# Designing a nanobody against an RNase III domain-containing protein

The target is an RNase III domain-containing protein from Candidatus Marsarchaeota.

Target sequence: MNYNDLIRIVLDDKKYSIVGDALLNAAATLHSIDKGKPKSVRVKNTVLANALRQVGLSDIHRRSKHKLADIYEAIVGYAYLNNLITLEDLRSIFVRFESERLDSDAFIATLNFLIGKIKGEGKI

Starting nanobody: EVQLVESGGGLVQAGGSLGLSCSASGLVGEILYMGWYRQAPGKQREFVARIYGNGVTFYADTVKGRFTISRDNAKNTVYLQMNSLKPEDTAVYYCSSLTFSLTEYWGQGTLVTVSS

Predicted complex (target, then binder):
């Protein structure tokens, strides 16, 4: 299964982006606690979109009606619901980034991790 | 056991250039990223540059345009080319990697001294 097929699968079912959004916000909130500045965090769509563009997956969105951020969230939700990642995995990746406010670098790391887990488990 | 070995540190005059390398040996799993951090005397360790398996790079603002990170995929080796060096770049430079098992490895560090 190539990346185009993965994107079609994750976008055909709304549960993936819903779960992914919740998980990313939970992990980012836990990150703020880990950095000593606890607050409720909502990850910005622009940060997720930038991460997808920098990984080179931007051509996929040209054939989709969905925002890049929804695609990112759906990949996260897909990996979680298929037991490939945990919330603690996301938190562990984030702790390696200095700022309590996460930028595209942290989400590029996360995206590469997600793709590697999906590939390593034979799902793509 | 995974070990990261840095080389290339030394004394260089301001405005000069220096290349660092870091080799990973004993790899058990695939590397998610490799990168460089530095720690100046009396300061906290700070991020310098990072490169992912797909070739995407990131730089700290303080080094953008002067430093270039690259990797040799066949050798699991990462390089840091440092140009236009300044006295404030003086630090111990550490190689770091994160694997897909989320295990982090650090090298012993290599000293870079930039004299004015």
């Amino acid at each position: 299964m190539n990346y185009n097929d993965l994107i079609r699968i994750v976008l055909d079912d709304k549960k993936y982006s819903i779960v992914g959004d919740a998980l990313l916000n939970a992990a980012a909130t836990l990150h703020s606690i880990d950095k000593g500045k606890p607050k409720s965090v909502r990850v910005k769509n622009t940060v997720l979109a930038n991460a997808l563009r920098q990984v080179g997956l931007s051509d996929i969105h040209r054939r989709s009606k969905h925002k890049l951020a929804d695609i990112y969230e759906a990949i996260v939700g897909y990996a979680y619901l298929n037991n490939l990642i945990t919330l603690e995995d996301l938190r562990s990746i984030f702790v390696r980034f200095e700022s309590e406010r996460l930028d595209s670098d942290a989400f590029i790391a996360t995206l590469n991790f997600l793709i590697g887990k999906i590939k390593g488990e034979g799902k793509i | 056991e995974v070990q990261l070995v840095e080389s290339g540190g030394g004394l260089v005059q301001a405005g000069g250039s220096l290349g660092l390398s870091c080799s990973a040996s004993g790899l058990v799993g695939e590397i998610l990223y490799m990168g460089w951090y530095r720690q100046a005397p009396g300061k906290q360790r700070e991020f310098v540059a990072r490169i992912y398996g797909n070739g995407v790079t990131f730089y700290a603002d303080t080094v953008k345009g002067r430093f270039t990170i690259s990797r040799d995929n066949a050798k699991n080796t990462v390089y840091l080319q440092m140009n236009s060096l300044k006295p404030e770049d003086t630090a111990v430079y550490y190689c770091s990697s994160l694997t897909f098992s989320l295990t982090e490895y650090w090298g012993q560090g290599t000293l870079v001294t930039v004299s004015s």

Every structure here, and every gain, loss or tie, is a computational estimate rather than a measurement.

## The CDR2 and CDR3 contacts

The first design changes nanobody Tyr52 to Asn. The tyrosine hydrogen-bonds to target Asp105 and lies against Ile108 and Ala109. By the model's reckoning, the variant binds far more weakly than the starting nanobody, which remains the current lead. No reliable pose emerges, but Asn is probably too small to cover the same nonpolar patch.

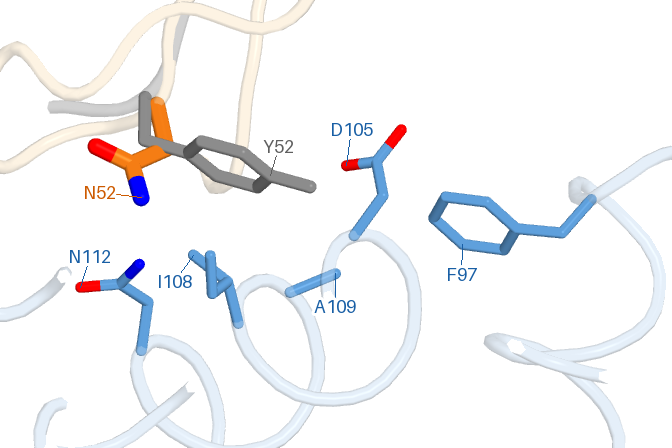
Tyr52 to Asn overlaid on the earlier pose, with the old side chain gray, the new one orange, and target residues including Asp105, Ile108 and Ala109 blue. These views use one predicted model apiece and draw its polar contacts as dashes; the text counts only contacts that most of the models share.

Leu102 to Arg replaces a CDR3 residue that touches target Asp89, Ile93 and Phe113 and makes a backbone hydrogen bond with Arg96. This is expected to weaken binding sharply. The model cannot place the variant confidently; a long, charged side chain likely suits Ile93 and Phe113 poorly.

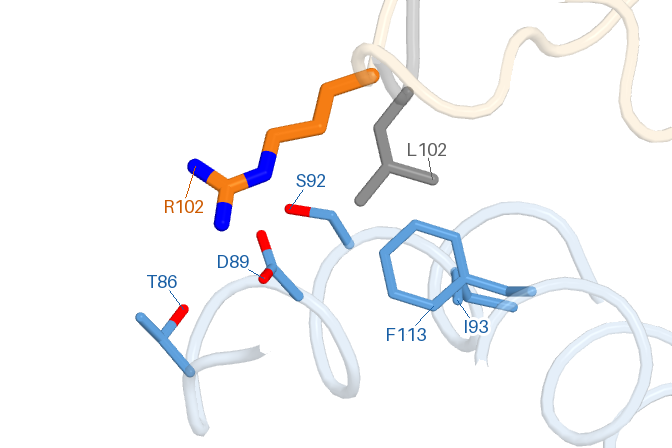
Leu102 to Arg overlaid on the earlier pose, near target Asp89, Ile93 and Phe113.

Val56 to Glu alters a CDR2 contact with target Ile108. The variant is predicted to be a much weaker binder than the current lead. Its pose is uncertain, though burying a carboxylate against isoleucine would plausibly be costly.

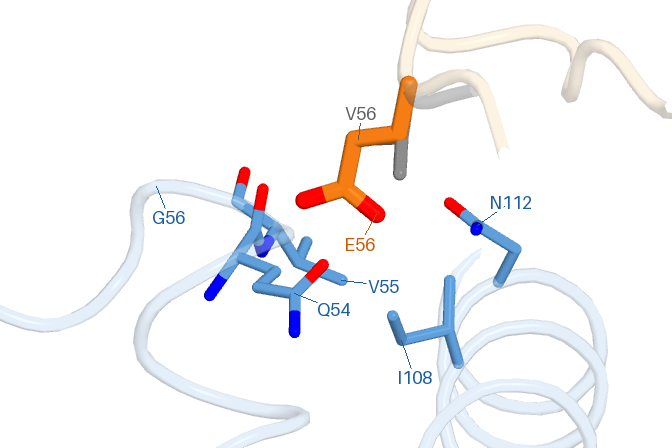
Val56 to Glu overlaid on the earlier pose, near target Val55 and Ile108.

Arg50 to Asn replaces a CDR2 side chain that rests on target Phe97 and forms a salt bridge with Asp105. Against this target, it is modelled as a far worse binder than the current lead. The nanobody docks differently, with Asn50 hydrogen-bonding to target Asn112, which suggests that arginine helps set the orientation.

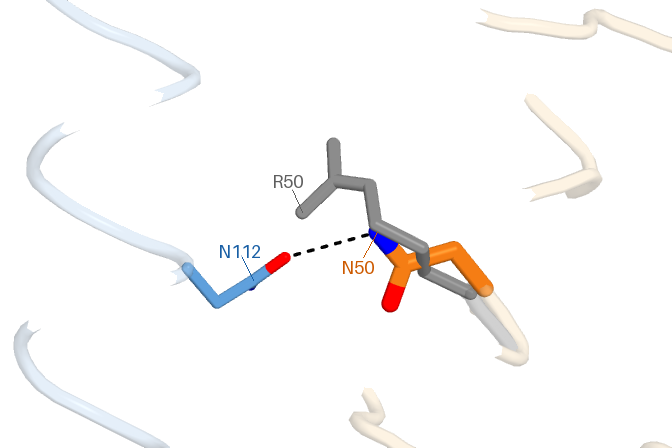
Arg50 to Asn near target Asn112, with the old binder overlaid on the new pose.

Phe58 to Lys replaces a CDR2 ring lying against target Ser104, Asp105 and Ile108. The model rates this variant a stronger binder, and it becomes the current lead. Lys58 contacts target Asp105, and a positive charge probably suits that acidic neighbour better than a phenyl ring does.

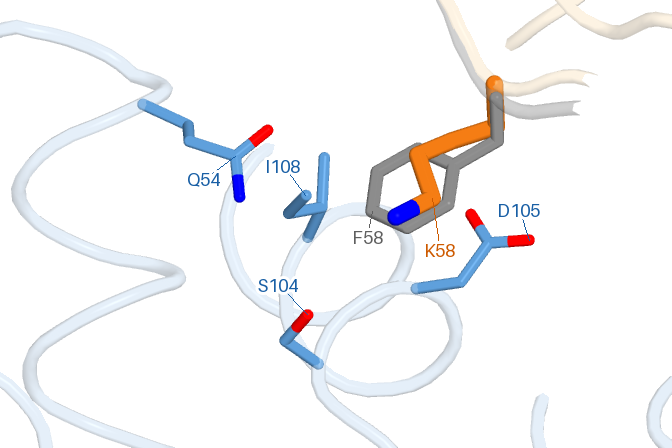
Phe58 to Lys beside target Ser104, Asp105 and Ile108.

## CDR1 and the start of CDR2

Glu30 to Arg reverses a CDR1 charge that has no consistent target contact. It is expected to leave binding about as it is, and is not kept. Arg30 finds no stable partner either, which likely explains the tie.

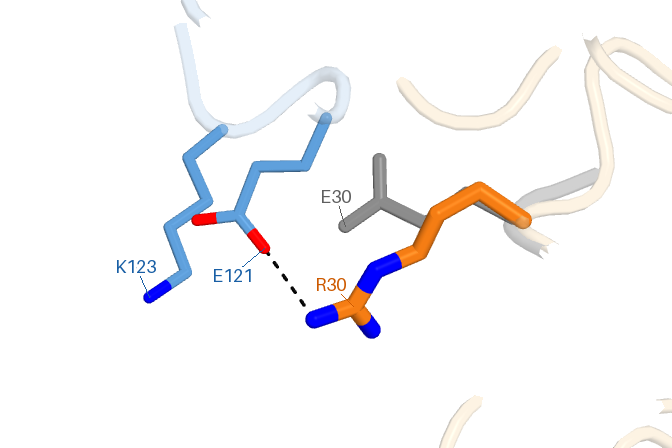
Glu30 to Arg, with target Glu121 and Lys123.

Arg50 to Ser shortens a residue that, in the current lead, rests on target Phe97. The result is a much weaker predicted binder, with no dependable pose. Since Asn also fares badly, the position seems to need arginine's reach, its charge, or both.

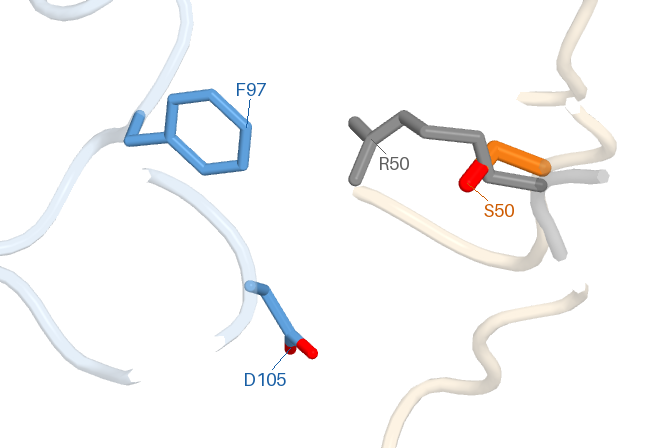
Arg50 to Ser near target Phe97 and Asp105.

Gly53 to Trp puts a large ring at a CDR2 position with no lasting target contact. The variant is computed to be a better binder than the current lead and takes over, carrying Lys58 along. Trp53 hydrogen-bonds to the backbone of target Asn112 and lies across Ile115, Gly116 and Lys119. Nanobody Phe100 loses its backbone hydrogen bond with target Lys117, but the newly covered surface apparently outweighs that. A helix glycine such as target Gly116 can leave room for a flat ring.

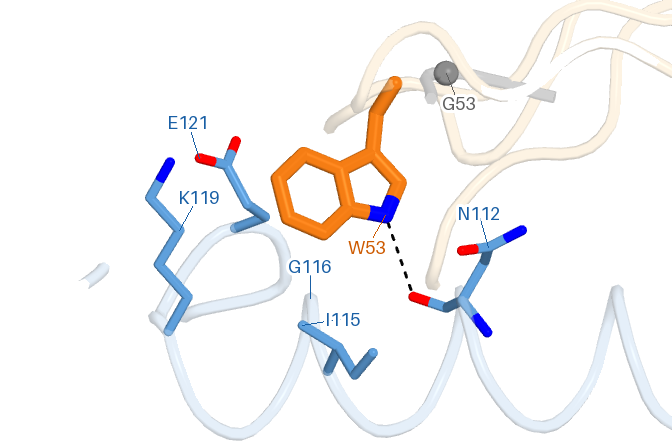
Gly53 to Trp beside target Asn112, Ile115, Gly116 and Lys119.

## The leucines around target Phe113

Leu102 to Asn puts a polar group of similar size where leucine meets target Asp89, Ile93 and Phe113. By the model's reckoning, it binds far more weakly than the current lead. Asn102 instead touches target Ser92 and makes a backbone hydrogen bond with Arg96. Nanobody Tyr33 and Tyr37 lose their hydrogen bonds to that arginine, and Lys58 leaves target Ile108. As with Arg102, lost hydrophobic packing is the likely cause.

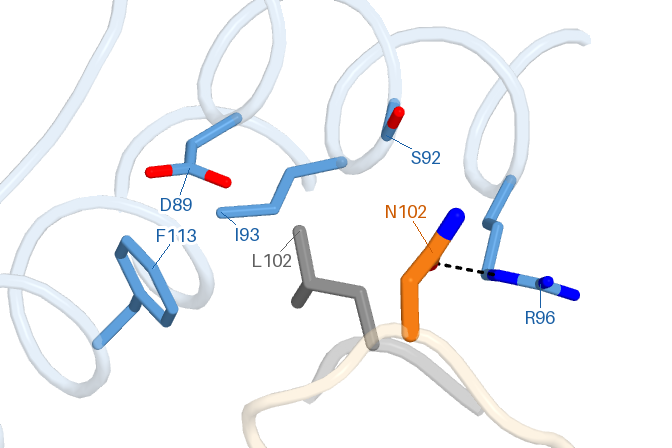
Leu102 to Asn among target Ser92, Ile93, Arg96 and Phe113.

Leu32 to Asp changes a CDR1 residue nestled against target Asn112 and Phe113. This is expected to weaken binding. Asp32 keeps only Phe113, and although CDR3 gains contacts, nanobody Tyr33 and Tyr37 release target Arg96 while Tyr52 leaves target Ile108. A short, charged side chain probably fills this spot poorly.

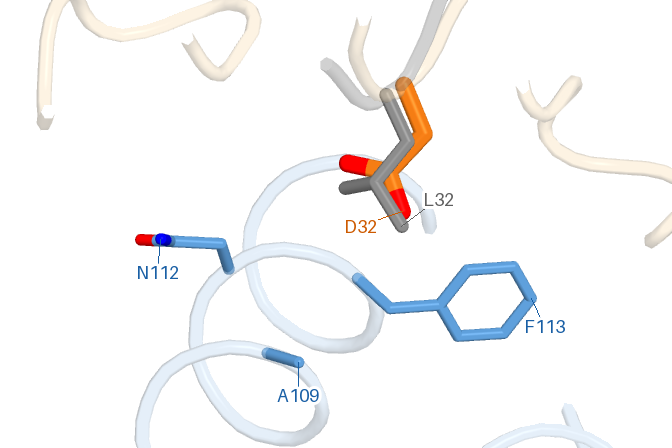
Leu32 to Asp beside target Asn112 and Phe113.

Leu32 to Phe offers the same two target residues a larger hydrophobe. This variant is predicted to be a much weaker binder than the current lead. Phe32 keeps both contacts and adds target Phe97, yet the same tyrosine contacts disappear as with Asp. The extra bulk may nudge the rest of the interface out of register, so shape seems to matter alongside hydrophobicity.

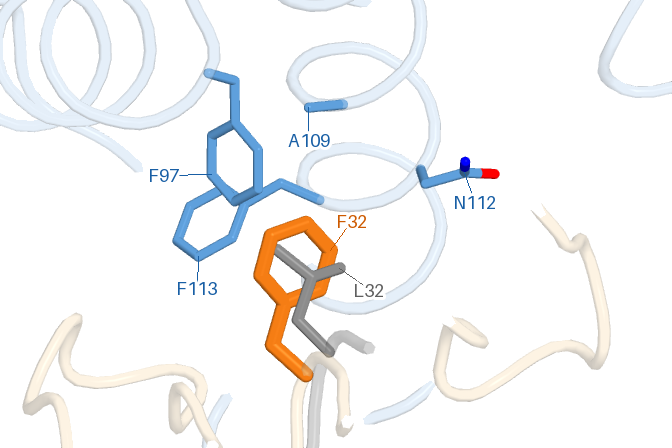
Leu32 to Phe beside target Phe97, Asn112 and Phe113.

## The bases of CDR1 and CDR3

Met34 to Thr changes a residue with no regular target contact. It is modelled as about as good a binder as the current lead, which stays. Thr34 also sits off the interface. Nanobody Tyr33 loses its bond to target Arg96 while Phe100 gains contact with target Lys117, perhaps an even trade.

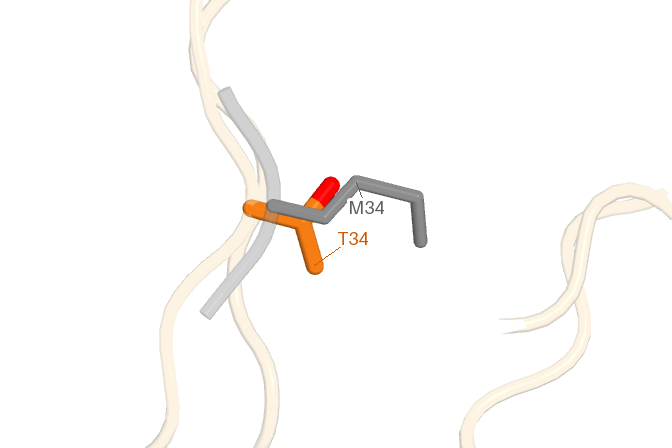
Met34 to Thr, with no target residue close enough to draw.

Nanobody Ser96 to Gly removes a side chain that only grazes the target's Arg96. The model rates binding about equal, so serine stays. Gly96 makes no steady contact, nanobody Tyr37 loses its bond to the arginine, and Phe100 again reaches target Lys117. The serine seems to contribute little.

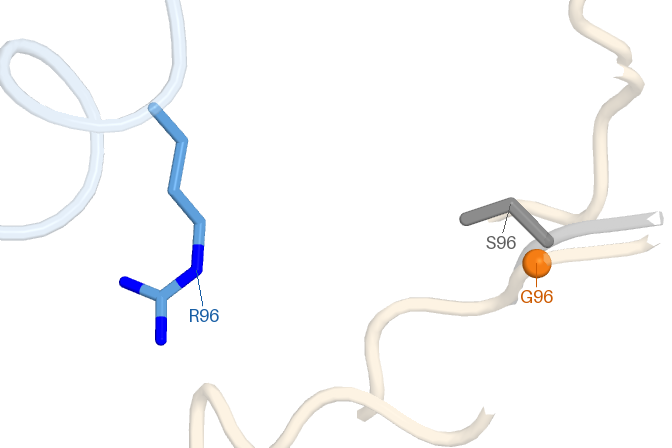
Nanobody Ser96 to Gly near target Arg96.

## CDR2 around target Asn112

Asn54 to Asp replaces an amide that hydrogen-bonds to target Asn112. It is expected to weaken binding severely, and no trustworthy pose results. Asp has nearly the same shape, so the added charge or the missing hydrogen-bond donor is the likely problem.

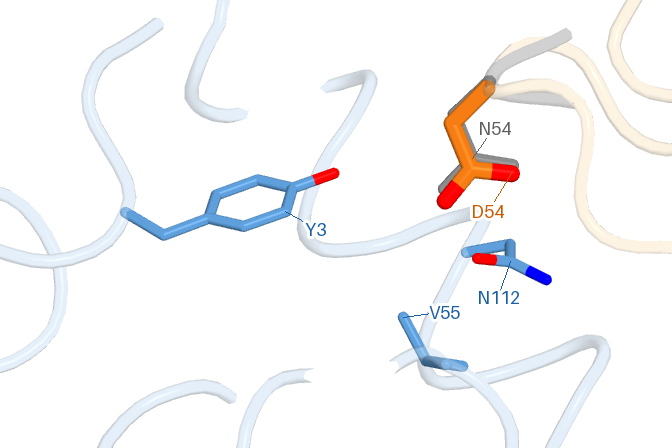
Asn54 to Asp overlaid on the earlier pose, near target Tyr3, Val55 and Asn112.

Tyr52 to Trp enlarges a ring that now sits on target Ile108, Ala109 and Asn112. The variant is a weaker predicted binder than the current lead. Trp52 trades Ile108 for target Phe97, and nanobody Lys58 loses Ile108 too. The larger ring probably fits this stretch of helix less neatly.

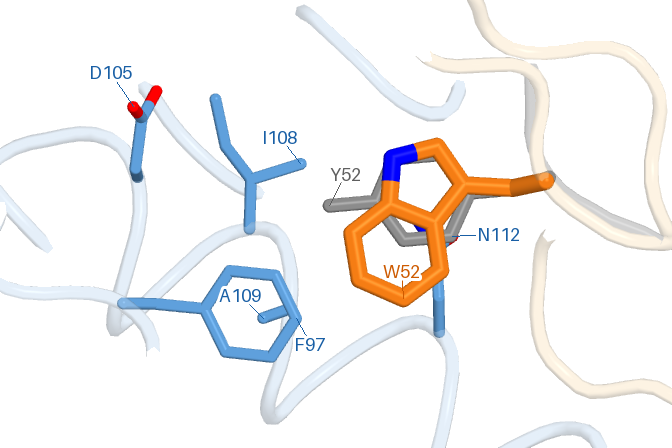
Tyr52 to Trp among target Phe97, Ile108, Ala109 and Asn112.

Val56 to Pro changes a residue that now leans on target Val55. Computed binding roughly matches the current lead, so valine stays. Pro56 keeps that contact, while nanobody Arg50 regains its salt bridge with target Asp105 and Lys58 leaves target Ile108. Taken with the Glu result, this suggests that a compact, nonpolar residue suffices.

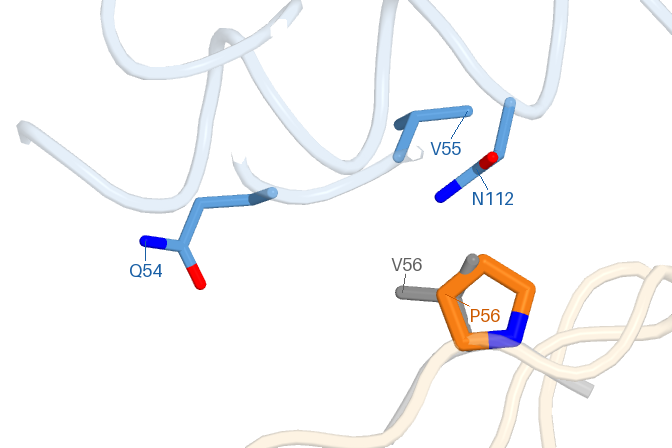
Val56 to Pro near target Gln54, Val55 and Asn112.

Trp53 to Thr removes the ring that bonds to the backbone of target Asn112 and covers Ile115, Gly116 and Lys119. By the model's reckoning, it binds far more weakly than the current lead. Thr53 merely brushes Asn112. Nanobody Arg50 and Tyr52 regain bonds to target Asp105, but Tyr33 and Tyr37 lose theirs to target Arg96. Like glycine, threonine presumably cannot span the patch.

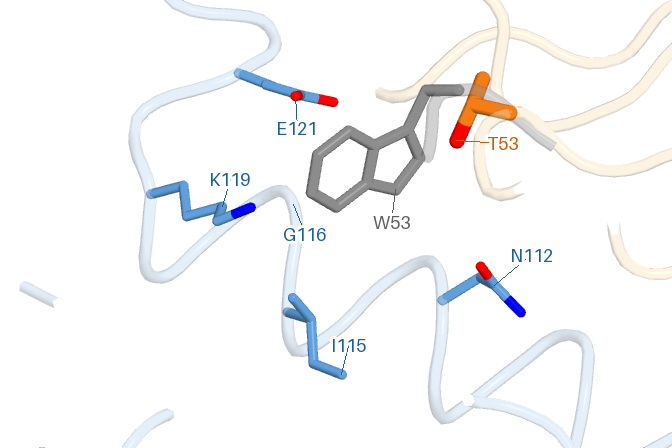
Trp53 to Thr beside target Asn112, Ile115, Gly116 and Lys119.

Tyr52 to His puts a smaller, more polar ring where tyrosine meets target Ile108, Ala109 and Asn112. This is expected to weaken binding greatly, and the pose is unresolved. With Asn and Trp also falling short, tyrosine's size and nonpolar face appear to be the closest match.

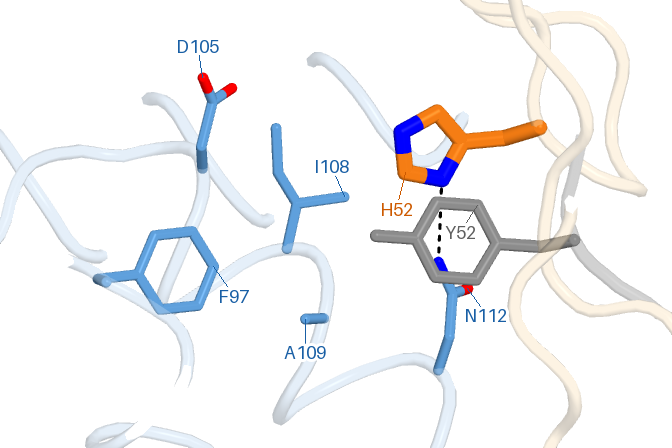
Tyr52 to His overlaid on the earlier pose, near target Ile108, Ala109 and Asn112.

## CDR3 beside target Asp89

Leu102 to Asp introduces an acid where leucine touches target Asp89, Ile93 and Phe113. The variant is predicted to be a much weaker binder than the current lead and cannot be placed reliably. It probably sacrifices hydrophobic packing, as Arg and Asn seem to, and may also repel Asp89.

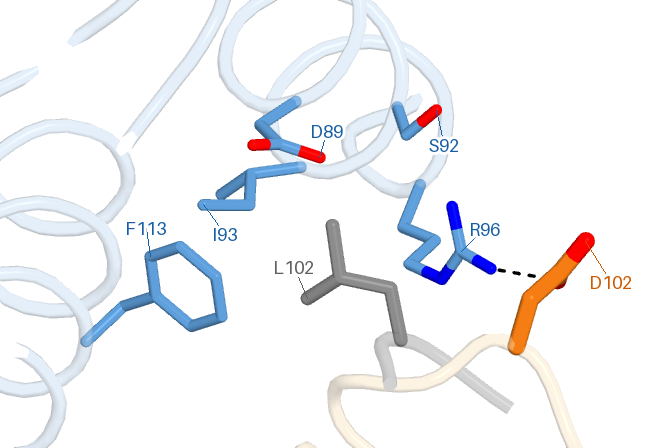
Leu102 to Asp overlaid on the earlier pose, near target Asp89, Ile93 and Phe113.

## The whole interface

The best design carries Phe58 to Lys and Gly53 to Trp. It is predicted to bind far better than the starting nanobody, with a confidently modelled interface.

Final sequence: EVQLVESGGGLVQAGGSLGLSCSASGLVGEILYMGWYRQAPGKQREFVARIYWNGVTKYADTVKGRFTISRDNAKNTVYLQMNSLKPEDTAVYYCSSLTFSLTEYWGQGTLVTVSS

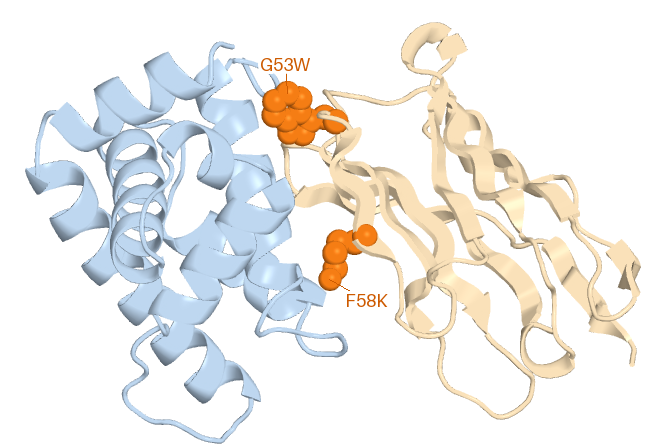
The final complex, with the target pale blue, the nanobody pale orange, and Trp53 and Lys58 as orange spheres.

The predictions favor a binder that follows the target helix from Asp105 to Lys119. In CDR2, that means Lys58 for a salt bridge with target Asp105, Tyr52 over target Ile108 and Ala109, a neutral Asn54 bonding to target Asn112, and a broad Trp53 across target Ile115, Gly116 and Lys119.

Around target Phe113, they favor leucines at nanobody positions 32 and 102. Nanobody Arg50 supplies a long, positive side chain that ends up on target Phe97 and paired with Glu100. Nanobody Tyr33, Tyr37 and Glu104 hold target Arg96, and Phe100 meets target Phe113, although no replacement tests these directly.

The replacements tried at nanobody positions 30, 34 and 96 make little predicted difference, and position 56 accepts Val or Pro. The predictions argue against acids at 32, 54 and 56, polar or charged residues at 102, smaller side chains at 50, 52 and 53, and extra bulk at 32 or 52.